# Editing an Antibody Fv Against a Vibrio Monooxygenase

The target is an antibiotic biosynthesis monooxygenase from Vibrio, possibly one domain of the full protein.

Target sequence: MTTLYVTAGLVLSSERPRQEVLAAMRQLTQATLTEPGCVSFEFLAHHADPSRFTLWERWDSEAALDAHYHKAHTRAYLSQGWTRIESLHKHYSLTSPEA

Starting antibody Fv, VH and VL, each numbered sequentially: VH: EVKLLESGGGLVKPGGSLKLSCTASGINIGYIELSWVRQIPEKRLEWVASIERSGKTHYPDSVAGRFTISRDNVRNILYLQMSSLRSEDTALYYCARLGVNNYWGQGTLVTVSS VL: DIVMTQAAFSNPVTLGTSASISCRSTKSLTISPGLAFLYWYLQKPGQSPQLLIYQLFFLASGVPNRFSSSGSGTDFTLRISRVEAEDVGVYYCAQDQFFLVTFGGGTKLEIK

Predicted structure:
């Protein structure tokens, strides 16, 4: 079992007030942290650009991450267009024996 | 109701300049990413500029250094300043919001010809 | 730049049957299983383009569920079940990875 690390670069893409977008982010975070295999899930705002965020994630497996993309709360967030995915990278830890 | 209306197209000689405008209503352009996309009739679409909510701009190599996207958030107008125009810049130019909640204008025709 | 490639014409289809339109990219567009930096647009005759599908999976507002998209990596397919007369037009795939947008050359859907 290898912890999967995920970083997503996000750009604010909704014309709605920023506070509504932040509320959507909090709602997604709360729901996602209850998922089997979610180790961590956190939106981080960029210091230099308040329209940009990094979503920092850890999952027990790729299967857990795949299940996350099928959850109703995840699809609801993505379908609303609150943020646009600029980049997404999957990582494994360099301290993991599977490296 | 969101509307995007392009203007400023016309005939211009090679090497010339032209400034396109896109007047927006029903949306505040300061809160969204907007783009210019051009099309030769019945030919491919080509993205030529974007401006992010933050004001950061992006261009493909084909127009970089010749085209400048800008906006006036008070008047709610998006601009495309085109310079050093070439015959291959002849196209219908759309103002658009790409992706989710997309909106497109009807386009303004730019013809570059001697 | 990521180049998007489409055939210029689809095989003509009979109304009420299915159509498929292919798109290929020069670099992987995969975000995760079932998601990609891939978009589908339709331009009907005499109209501006309109978004059909974003991020490979999601239908744009007002788009019927007989439109769907699949694929991964560099190979993608738009499927239209029960083709209707108003589906005539040119279909473009597009990608927006790294804030560099590129469109495919478009595929004209023909009804026979």
């Amino acid at each position: 079992m290898t912890t999967l690390y995920v970083t997503a670069g996000l750009v604010l893409s909704s014309e709605r007030p920023r506070q509504e977008v932040l509320a959507a982010m909090r709602q997604l975070t709360q729901a996602t942290l209850t998922e089997p295999g979610c180790v961590s899930f956190e939106f981080l705002a960029h210091h230099a650009d308040p329209s940009r965020f990094t979503l920092w994630e850890r999952w027990d497996s790729e299967a857990a991450l795949d299940a996350h993309y099928h959850k109703a709360h995840t699809r609801a967030y993505l379908s609303q267009g609150w943020t646009r995915i600029e980049s997404l990278h999957k990582h494994y830890s360099l301290t993991s024996p599977e490296a | 109701e969101v509307k995007l209306l392009e203007s400023g197209g016309g005939l211009v000689k090679p090497g010339g300049s032209l400034k396109l405008s896109c007047t927006a209503s029903g949306i505040n352009i300061g809160y969204i990413e907007l783009s210019w996309v051009r099309q030769i009739p019945e030919k491919r679409l080509e993205w030529v500029a974007s401006i992010e909510r933050s004001g950061k701009t992006h261009y493909p190599d084909s127009v970089a250094g010749r085209f400048t996207i800008s906006r006036d958030n008070v008047r709610n107008i998006l601009y495309l300043q085109m310079s050093s125009l070439r015959s291959e810049d002849t196209a219908l130019y759309y103002c658009a919001r790409l992706g989710v909640n997309n909106y497109w204008g009807q386009g303004t025709l730019v013809t570059v010809s001697s | 730049d990521i180049v998007m490639t489409q055939a210029a014409f689809s095989n003509p289809v009979t109304l009420g049957t299915s159509a498929s339109i292919s798109c290929r990219s020069t670099k992987s567009l995969t975000i995760s299983p079932g998601l990609a930096f891939l978009y589908w647009y339709l331009q009907k005759p005499g109209q501006s383009p309109q978004l059909l599908i974003y991020q490979l999976f999601f239908l744009a507002s007002g788009v019927p569920n007989r439109f769907s998209s699949s694929g991964s990596g560099t190979d993608f397919t738009l499927r239209i079940s029960r083709v209707e007369a108003e589906d005539v037009g040119v279909y473009y795939c597009a990608q927006d990875q790294f804030f560099l947008v590129t469109f495919g050359g478009g595929t004209k859907l023909e009804i026979k």

Every structure and every binding outcome below is computed; nothing here has been measured in a laboratory.

## Trial 1: VL p.Leu35Tyr

The starting design is the first reference. VL Leu35 sits in CDR-L1, where its greasy side chain rests against target Tyr69. The edit replaces it with an aromatic residue that carries a hydroxyl.

p.Leu35Tyr yields a binder predicted to grip the target more firmly than the reference, so it is carried forward. In the model, VL Tyr35 still lies against target Tyr69, now also reaches target Leu78, and its side chain hydrogen-bonds to the backbone of Tyr69. A contact between VL Phe58 and target Arg75 disappears. The likely gain is an aromatic surface and a polar group in one side chain.

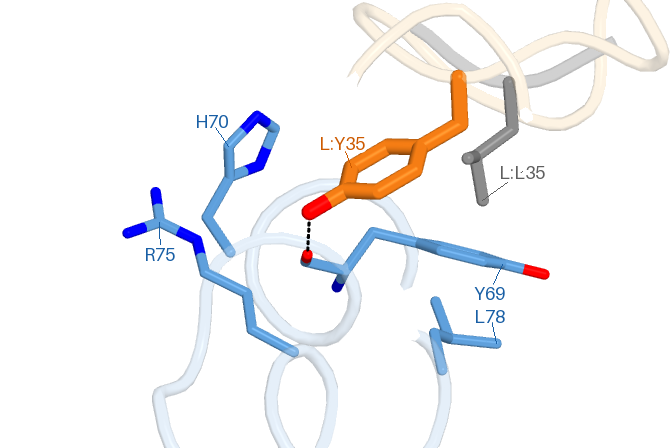
Close-up of VL p.Leu35Tyr, with the old side chain in gray, the new one in orange, and target residues Tyr69, His70, Arg75 and Leu78 in blue. Each close-up shows one of several predicted models, with close polar atoms joined by dashes; some don't hold up in repeat predictions, and the text doesn't count them.

## Trial 2: VH p.Asn28Thr

VH Asn28 is in CDR-H1 and has no steady contact with the target. The edit exchanges one small polar side chain for another.

Against the target, the p.Asn28Thr mutant is predicted to perform on par with the reference, which stays in place. VH Thr28 has no steady partner either. A conservative swap away from the contact surface probably has little to act on.

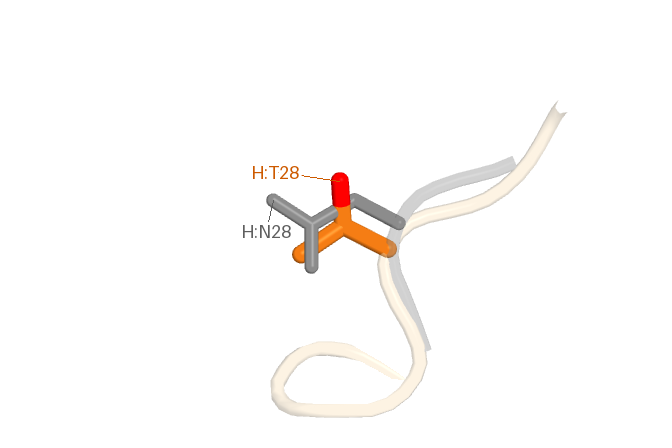
Close-up of VH p.Asn28Thr, with no target residue close enough to be drawn.

## Trial 3: VH p.Val100Ile

VH Val100, in CDR-H3, contacts target Gly81. Isoleucine keeps the branched hydrocarbon character and adds one carbon.

When p.Val100Ile is introduced, the modelled complex is no different in predicted strength, and the reference is retained. VH Ile100 spreads its contact thinly over target Ser79, Gln80 and Gly81, while VL Phe58 regains target Arg75. The extra carbon seems to add reach without adding a firm contact.

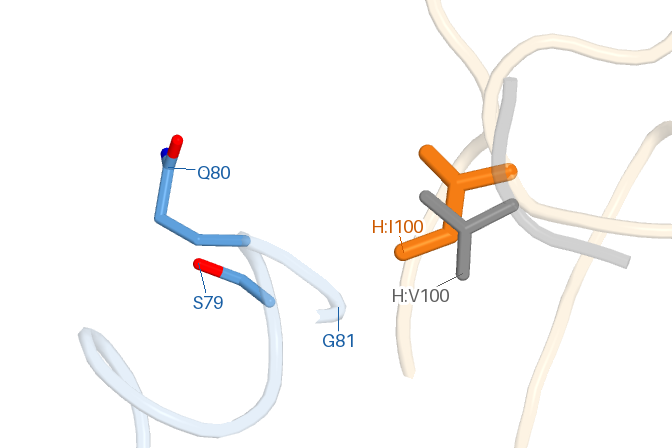
Close-up of VH p.Val100Ile, with target residues Ser79, Gln80 and Gly81.

## Trial 4: VH p.Val100Thr, VL p.Pro33Tyr and VL p.Phe58Tyr

Three edits arrive together. In the reference, VH Val100 contacts target Gly81, VL Pro33 in CDR-L1 rests on target Asp66, and VL Phe58 in CDR-L2 covers target Leu78 and Ser79. The edits make the first position polar and put tyrosine at the other two.

For this triple mutant, predicted binding to the target probably deteriorates, and the reference stands. VH Thr100 now meets target Ser79. VL Tyr33 keeps Asp66 and adds a hydrogen bond from its own backbone, and VL Tyr58 hydrogen-bonds to the backbone of target Tyr69. Yet VL Ile31 gives up target Tyr69 and Ile85. That lost greasy contact may outweigh the new polar ones, but the three edits cannot be separated.

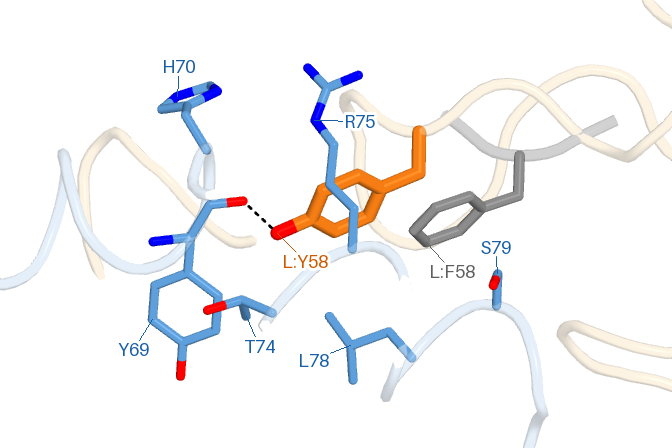
Close-up of VL p.Phe58Tyr, with target residues Tyr69, His70, Thr74, Arg75, Leu78 and Ser79.

## Trial 5: VH p.Ile27His, VH p.Glu52Asp and VH p.Val100Leu

All three edits are in VH. Ile27, in CDR-H1, makes slight contact with target Glu15; Glu52, in CDR-H2, forms a salt bridge with target Arg52; Val100 contacts target Gly81.

Binding by this mutant is predicted to trail that of the reference, which is kept. Locally the edits look sound: VH His27 hydrogen-bonds to Glu15, VH Asp52 preserves the salt bridge, and VH Leu100 lightly touches target Ser79, Gln80 and Gly81. The losses are in VL, where Ile31 leaves target Ile85, Tyr35 leaves Leu78 and Tyr54 leaves Ser79. The weaker light-chain contact may explain the result, though no single edit can be blamed.

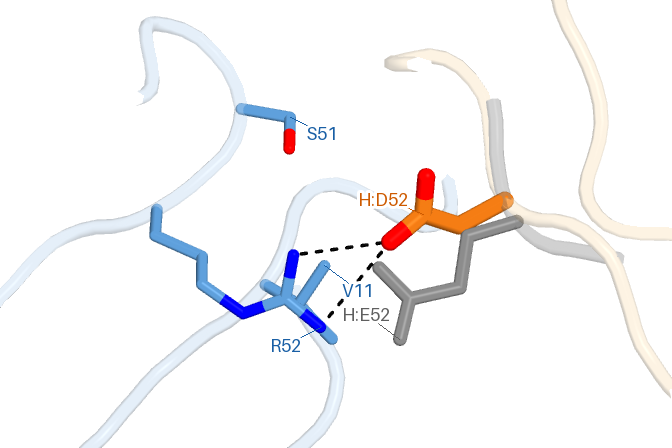
Close-up of VH p.Glu52Asp, with target residues Val11, Ser51 and Arg52.

## Trial 6: VH p.Ile27Val and VL p.Phe37Pro

VH Ile27 still makes only slight contact with target Glu15. VL Phe37, in CDR-L1, lies against target Ile85. The edits trim the first side chain and replace the aromatic ring at the second with proline.

The double mutant is expected to keep the affinity of the reference, so nothing is carried forward. VH Val27 touches Glu15 as lightly as before. VL Pro37 has no steady contact, but VL Tyr35 moves onto Ile85 as it loses its hydrogen bond to the Tyr69 backbone. Neighbors probably compensate for the missing ring.

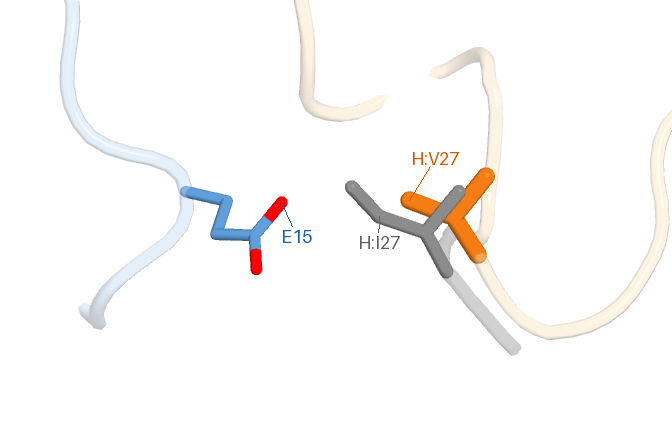
Close-up of VH p.Ile27Val, with target residue Glu15.

## Trial 7: VH p.Tyr31His, VH p.Glu52Asp and VL p.Phe98Leu

VH Tyr31, in CDR-H1, lightly touches target Ser14 and Glu15. VH Glu52 holds its salt bridge with target Arg52, and VL Phe98, in CDR-L3, grazes target Glu86. Two of the edits remove aromatic rings; the third shortens an acid.

This combination yields a binder predicted to grip the target far less firmly than the reference, which remains. VH His31 touches only Ser14, VH Asp52 keeps its salt bridge, and VL Leu98 still grazes Glu86. Elsewhere, VL Asp96 loses its salt bridge with target Arg84, and VL Phe99 leaves target Val11 and Arg84. Disruption around Arg84 is a plausible cause, but the edit responsible is unknown.

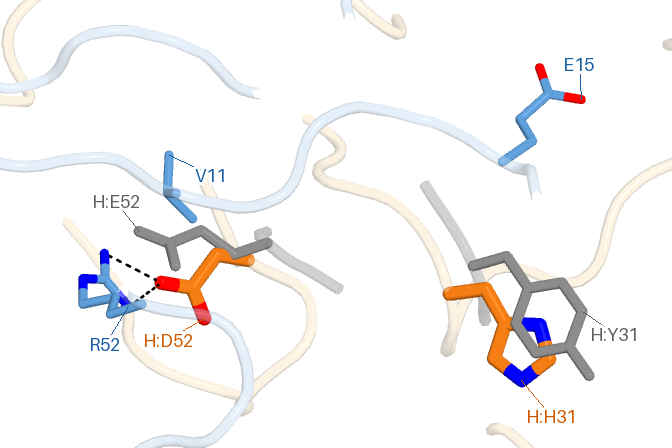
Close-up of VH p.Glu52Asp and VH p.Tyr31His, with target residues Val11, Glu15 and Arg52.

## Trial 8: VL p.Asp96Leu

VL Asp96, in CDR-L3, contacts target Arg84 and forms a salt bridge with it. The edit replaces this acid with an uncharged, greasy side chain.

Against the target, the p.Asp96Leu mutant is predicted to perform far worse than the reference, which is kept. VL Leu96 only brushes Arg84, and VL Phe99 again loses target Val11 and Arg84. With a single edit the inference is cleaner: leucine cannot answer arginine's positive charge.

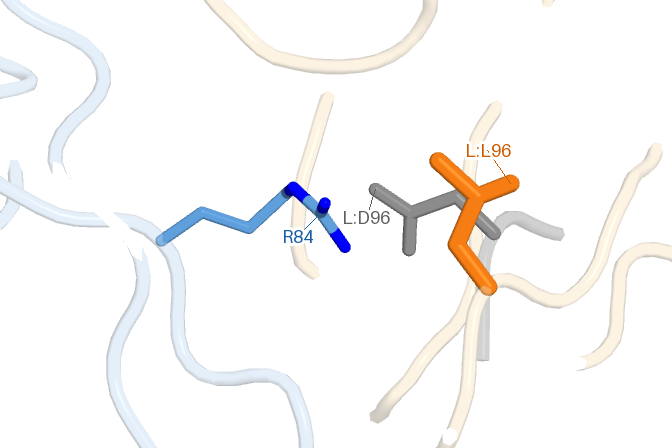
Close-up of VL p.Asp96Leu, with target residue Arg84.

## Trial 9: VH p.Asn101Lys

VH Asn101, in CDR-H3, lightly touches target Glu15. The edit introduces a positive charge beside that acid.

When p.Asn101Lys is introduced, the complex with the target is predicted to be tighter, and the mutant becomes the reference. VH Lys101 forms a salt bridge with Glu15 in the model. Opposite charges offer a simple explanation.

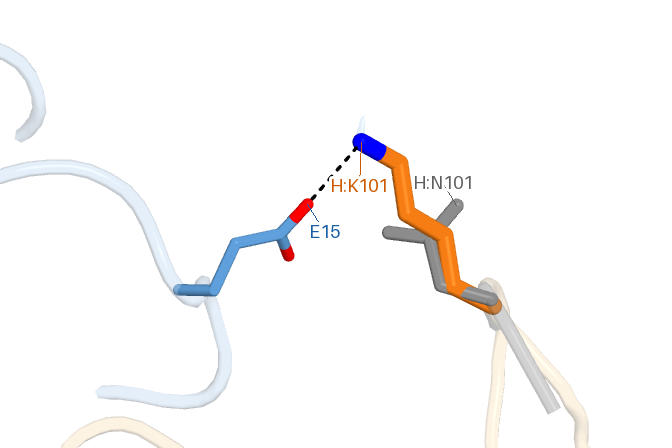
Close-up of VH p.Asn101Lys, with target residue Glu15.

## Trial 10: VL p.Tyr35Trp

In the new reference, VL Tyr35 lies against target Tyr69 and hydrogen-bonds to both the Tyr69 backbone and target Arg75. Tryptophan is larger but still aromatic.

For the p.Tyr35Trp mutant, predicted binding probably deteriorates, so tyrosine stays. VL Trp35 covers target Tyr69, Leu78 and Ile85, but both hydrogen bonds vanish. VL Ile31 also loses Tyr69 and Ile85, and VL Pro33 loses Asp66. The bulkier ring system may crowd its neighbors.

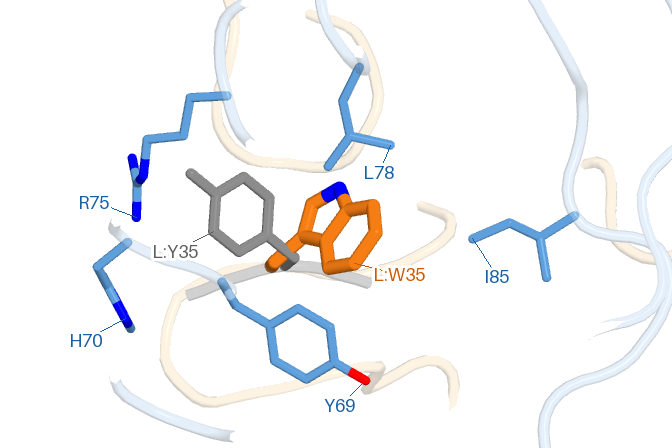
Close-up of VL p.Tyr35Trp, with target residues Tyr69, His70, Arg75, Leu78 and Ile85.

## Trial 11: VH p.Gly99Gln and VL p.Gln97Asn

Neither VH Gly99, in CDR-H3, nor VL Gln97, in CDR-L3, has a steady target contact. The first edit adds a long polar side chain; the second shortens one.

Binding by the double mutant is predicted to surpass that of the reference, and both edits are carried forward. VH Gln99 lightly touches target Arg84, while VL Asn97 remains without a partner. VH Glu33 gains contact with Arg84, and VL Phe98 with target Val11. However, VH Arg97 and Lys101 both lose their salt bridges with target Glu15. The contacts do not clearly explain the gain.

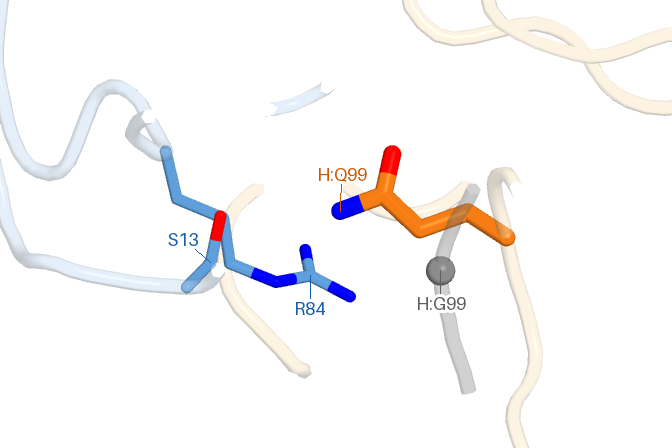
Close-up of VH p.Gly99Gln, with target residues Ser13 and Arg84.

## Trial 12: VH p.Arg97His and VL p.Phe98Tyr

VH Arg97, in CDR-H3, hydrogen-bonds through its side chain to the backbone of target Ser13. VL Phe98 now contacts target Val11, Arg84 and Glu86.

The double mutant is expected to keep the affinity of the reference, which is unchanged. VH His97 has no steady contact, whereas VL Tyr98 hydrogen-bonds to target Arg52 and still covers Arg84 and Glu86. A loss in one chain may be offset by a polar gain in the other.

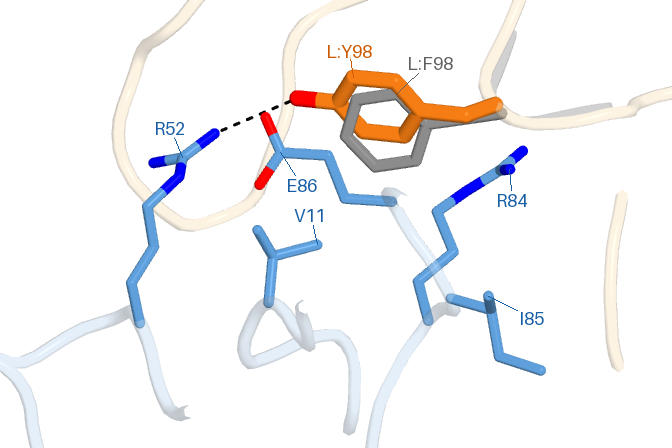
Close-up of VL p.Phe98Tyr, with target residues Val11, Arg52, Arg84, Ile85 and Glu86.

## Trial 13: VL p.Ile31Val, VL p.Tyr35Phe and VL p.Phe99Leu

In VL, Ile31 slightly touches target Ile85, Tyr35 covers target Tyr69 and Leu78, and Phe99, in CDR-L3, lies on target Arg84. The edits remove a carbon, a hydroxyl and an aromatic ring, respectively.

The triple mutant yields a binder predicted to grip the target less firmly than the reference, which is retained. Even so, VL Val31 meets Tyr69, Phe35 adds Ile85, and Leu99 stays on Arg84. The listed contacts do not account for the decline, and the edits are not isolated.

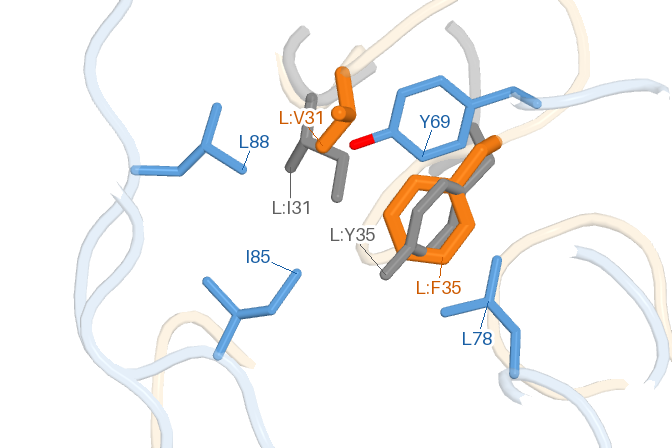
Close-up of VL p.Tyr35Phe and VL p.Ile31Val, with target residues Tyr69, Leu78, Ile85 and Leu88.

## Trial 14: VH p.Lys56Arg, VL p.Phe37Leu and VL p.Phe57Ile

VH Lys56, in CDR-H2, sits near the like charge of target Arg52. VL Phe37 contacts target Ile85, and VL Phe57, in CDR-L2, rests on target Arg75.

Against the target, this triple mutant is predicted to perform better than the reference and replaces it. VH Arg56 forms a salt bridge with target Asp49 and a hydrogen bond with Ser51, though it remains close to Arg52. VL Leu37 has no steady contact; VL Ile57 keeps Arg75. VH Arg97 also recovers its salt bridge with target Glu15, while VH Glu52 loses Arg52. Arginine's new polar partners may help, but the credit belongs to the set.

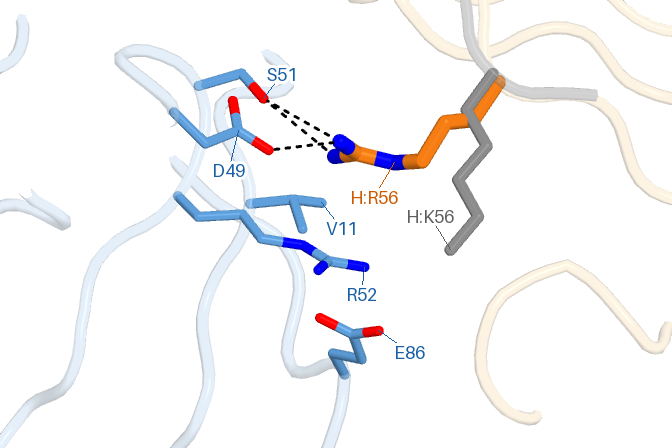
Close-up of VH p.Lys56Arg, with target residues Val11, Asp49, Ser51, Arg52 and Glu86.

## Trial 15: VL p.Ile31Ser

VL Ile31 now lies against target Tyr69 and Leu88. Serine is smaller and polar.

When p.Ile31Ser is introduced, the complex is predicted to be weaker, and isoleucine stays. VL Ser31 loses both contacts, and its backbone hydrogen-bonds to target Lys90 instead. A small polar side chain probably cannot replace the lost greasy surface.

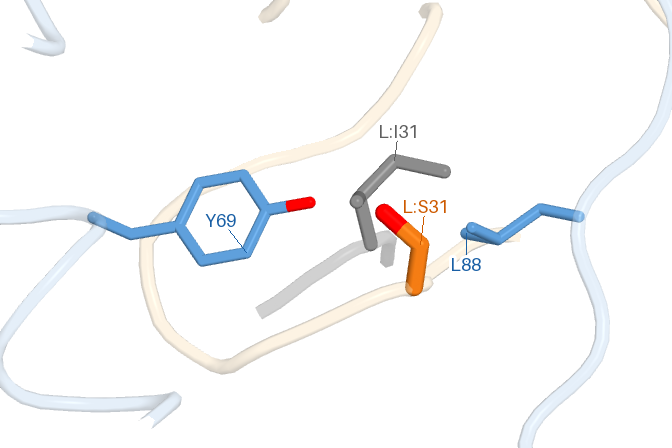
Close-up of VL p.Ile31Ser, with target residues Tyr69 and Leu88.

## Trial 16: VL p.Tyr35Leu and VL p.Phe58Tyr

VL Tyr35 covers target Tyr69 and Leu78; VL Phe58 covers target Arg75, Leu78 and Ser79. The first edit restores the starting residue, and the second adds a hydroxyl.

For this double mutant, predicted binding probably deteriorates sharply, so the reference survives. VL Leu35 keeps only Tyr69, while VL Tyr58 retains all three partners. VH Arg56 also loses its hydrogen bond with Ser51. The reduced reach at VL position 35 is a reasonable suspect, not an isolated cause.

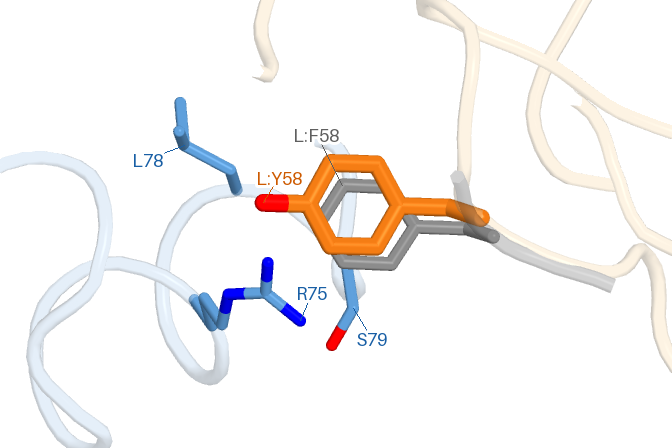
Close-up of VL p.Phe58Tyr, with target residues Arg75, Leu78 and Ser79.

## The Final Design

The overall best is the mutant from Trial 14, predicted to bind far better than the starting design. It carries VH p.Lys56Arg, p.Gly99Gln and p.Asn101Lys, with VL p.Leu35Tyr, p.Phe37Leu, p.Phe57Ile and p.Gln97Asn.

Final sequence: VH: EVKLLESGGGLVKPGGSLKLSCTASGINIGYIELSWVRQIPEKRLEWVASIERSGRTHYPDSVAGRFTISRDNVRNILYLQMSSLRSEDTALYYCARLQVKNYWGQGTLVTVSS VL: DIVMTQAAFSNPVTLGTSASISCRSTKSLTISPGYALLYWYLQKPGQSPQLLIYQLIFLASGVPNRFSSSGSGTDFTLRISRVEAEDVGVYYCAQDNFFLVTFGGGTKLEIK

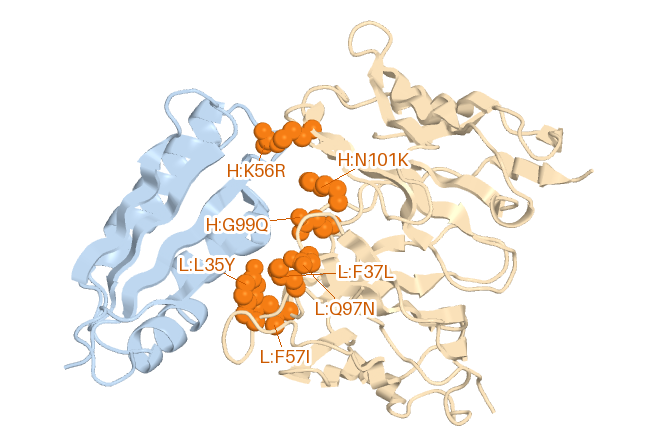
The whole final complex, with the target in pale blue, the binder in pale orange, and side chains that differ from the start shown as orange spheres.

## What This Target Wants from a Binder

The predictions favor a light chain that is greasy and aromatic around target Tyr69 and Leu78. VL position 35 favors tyrosine: leucine at the start and tryptophan later both rank lower as single changes, and phenylalanine falls within a losing set. VL position 31 favors isoleucine over serine; valine is less certain. Phenylalanine at VL 58 is the safer choice, since tyrosine appears only in losing combinations.

Charge matters at target Arg84, where VL Asp96 should remain acidic. Near target Glu15, a positive VH residue 101 is favored, although its salt bridge is absent from the final model, where VH Arg97 makes one instead. VH Arg56 suits the polar patch at target Asp49 and Ser51, with its benefit still tied to two companion edits.

Other positions appear more forgiving. VH 28 accepts threonine, VH 100 accepts isoleucine, and VL 37 can lose its ring without a predicted penalty in the sets tried. What to avoid is removing the acid at VL 96, or trading light-chain greasy contact for a few new hydrogen bonds.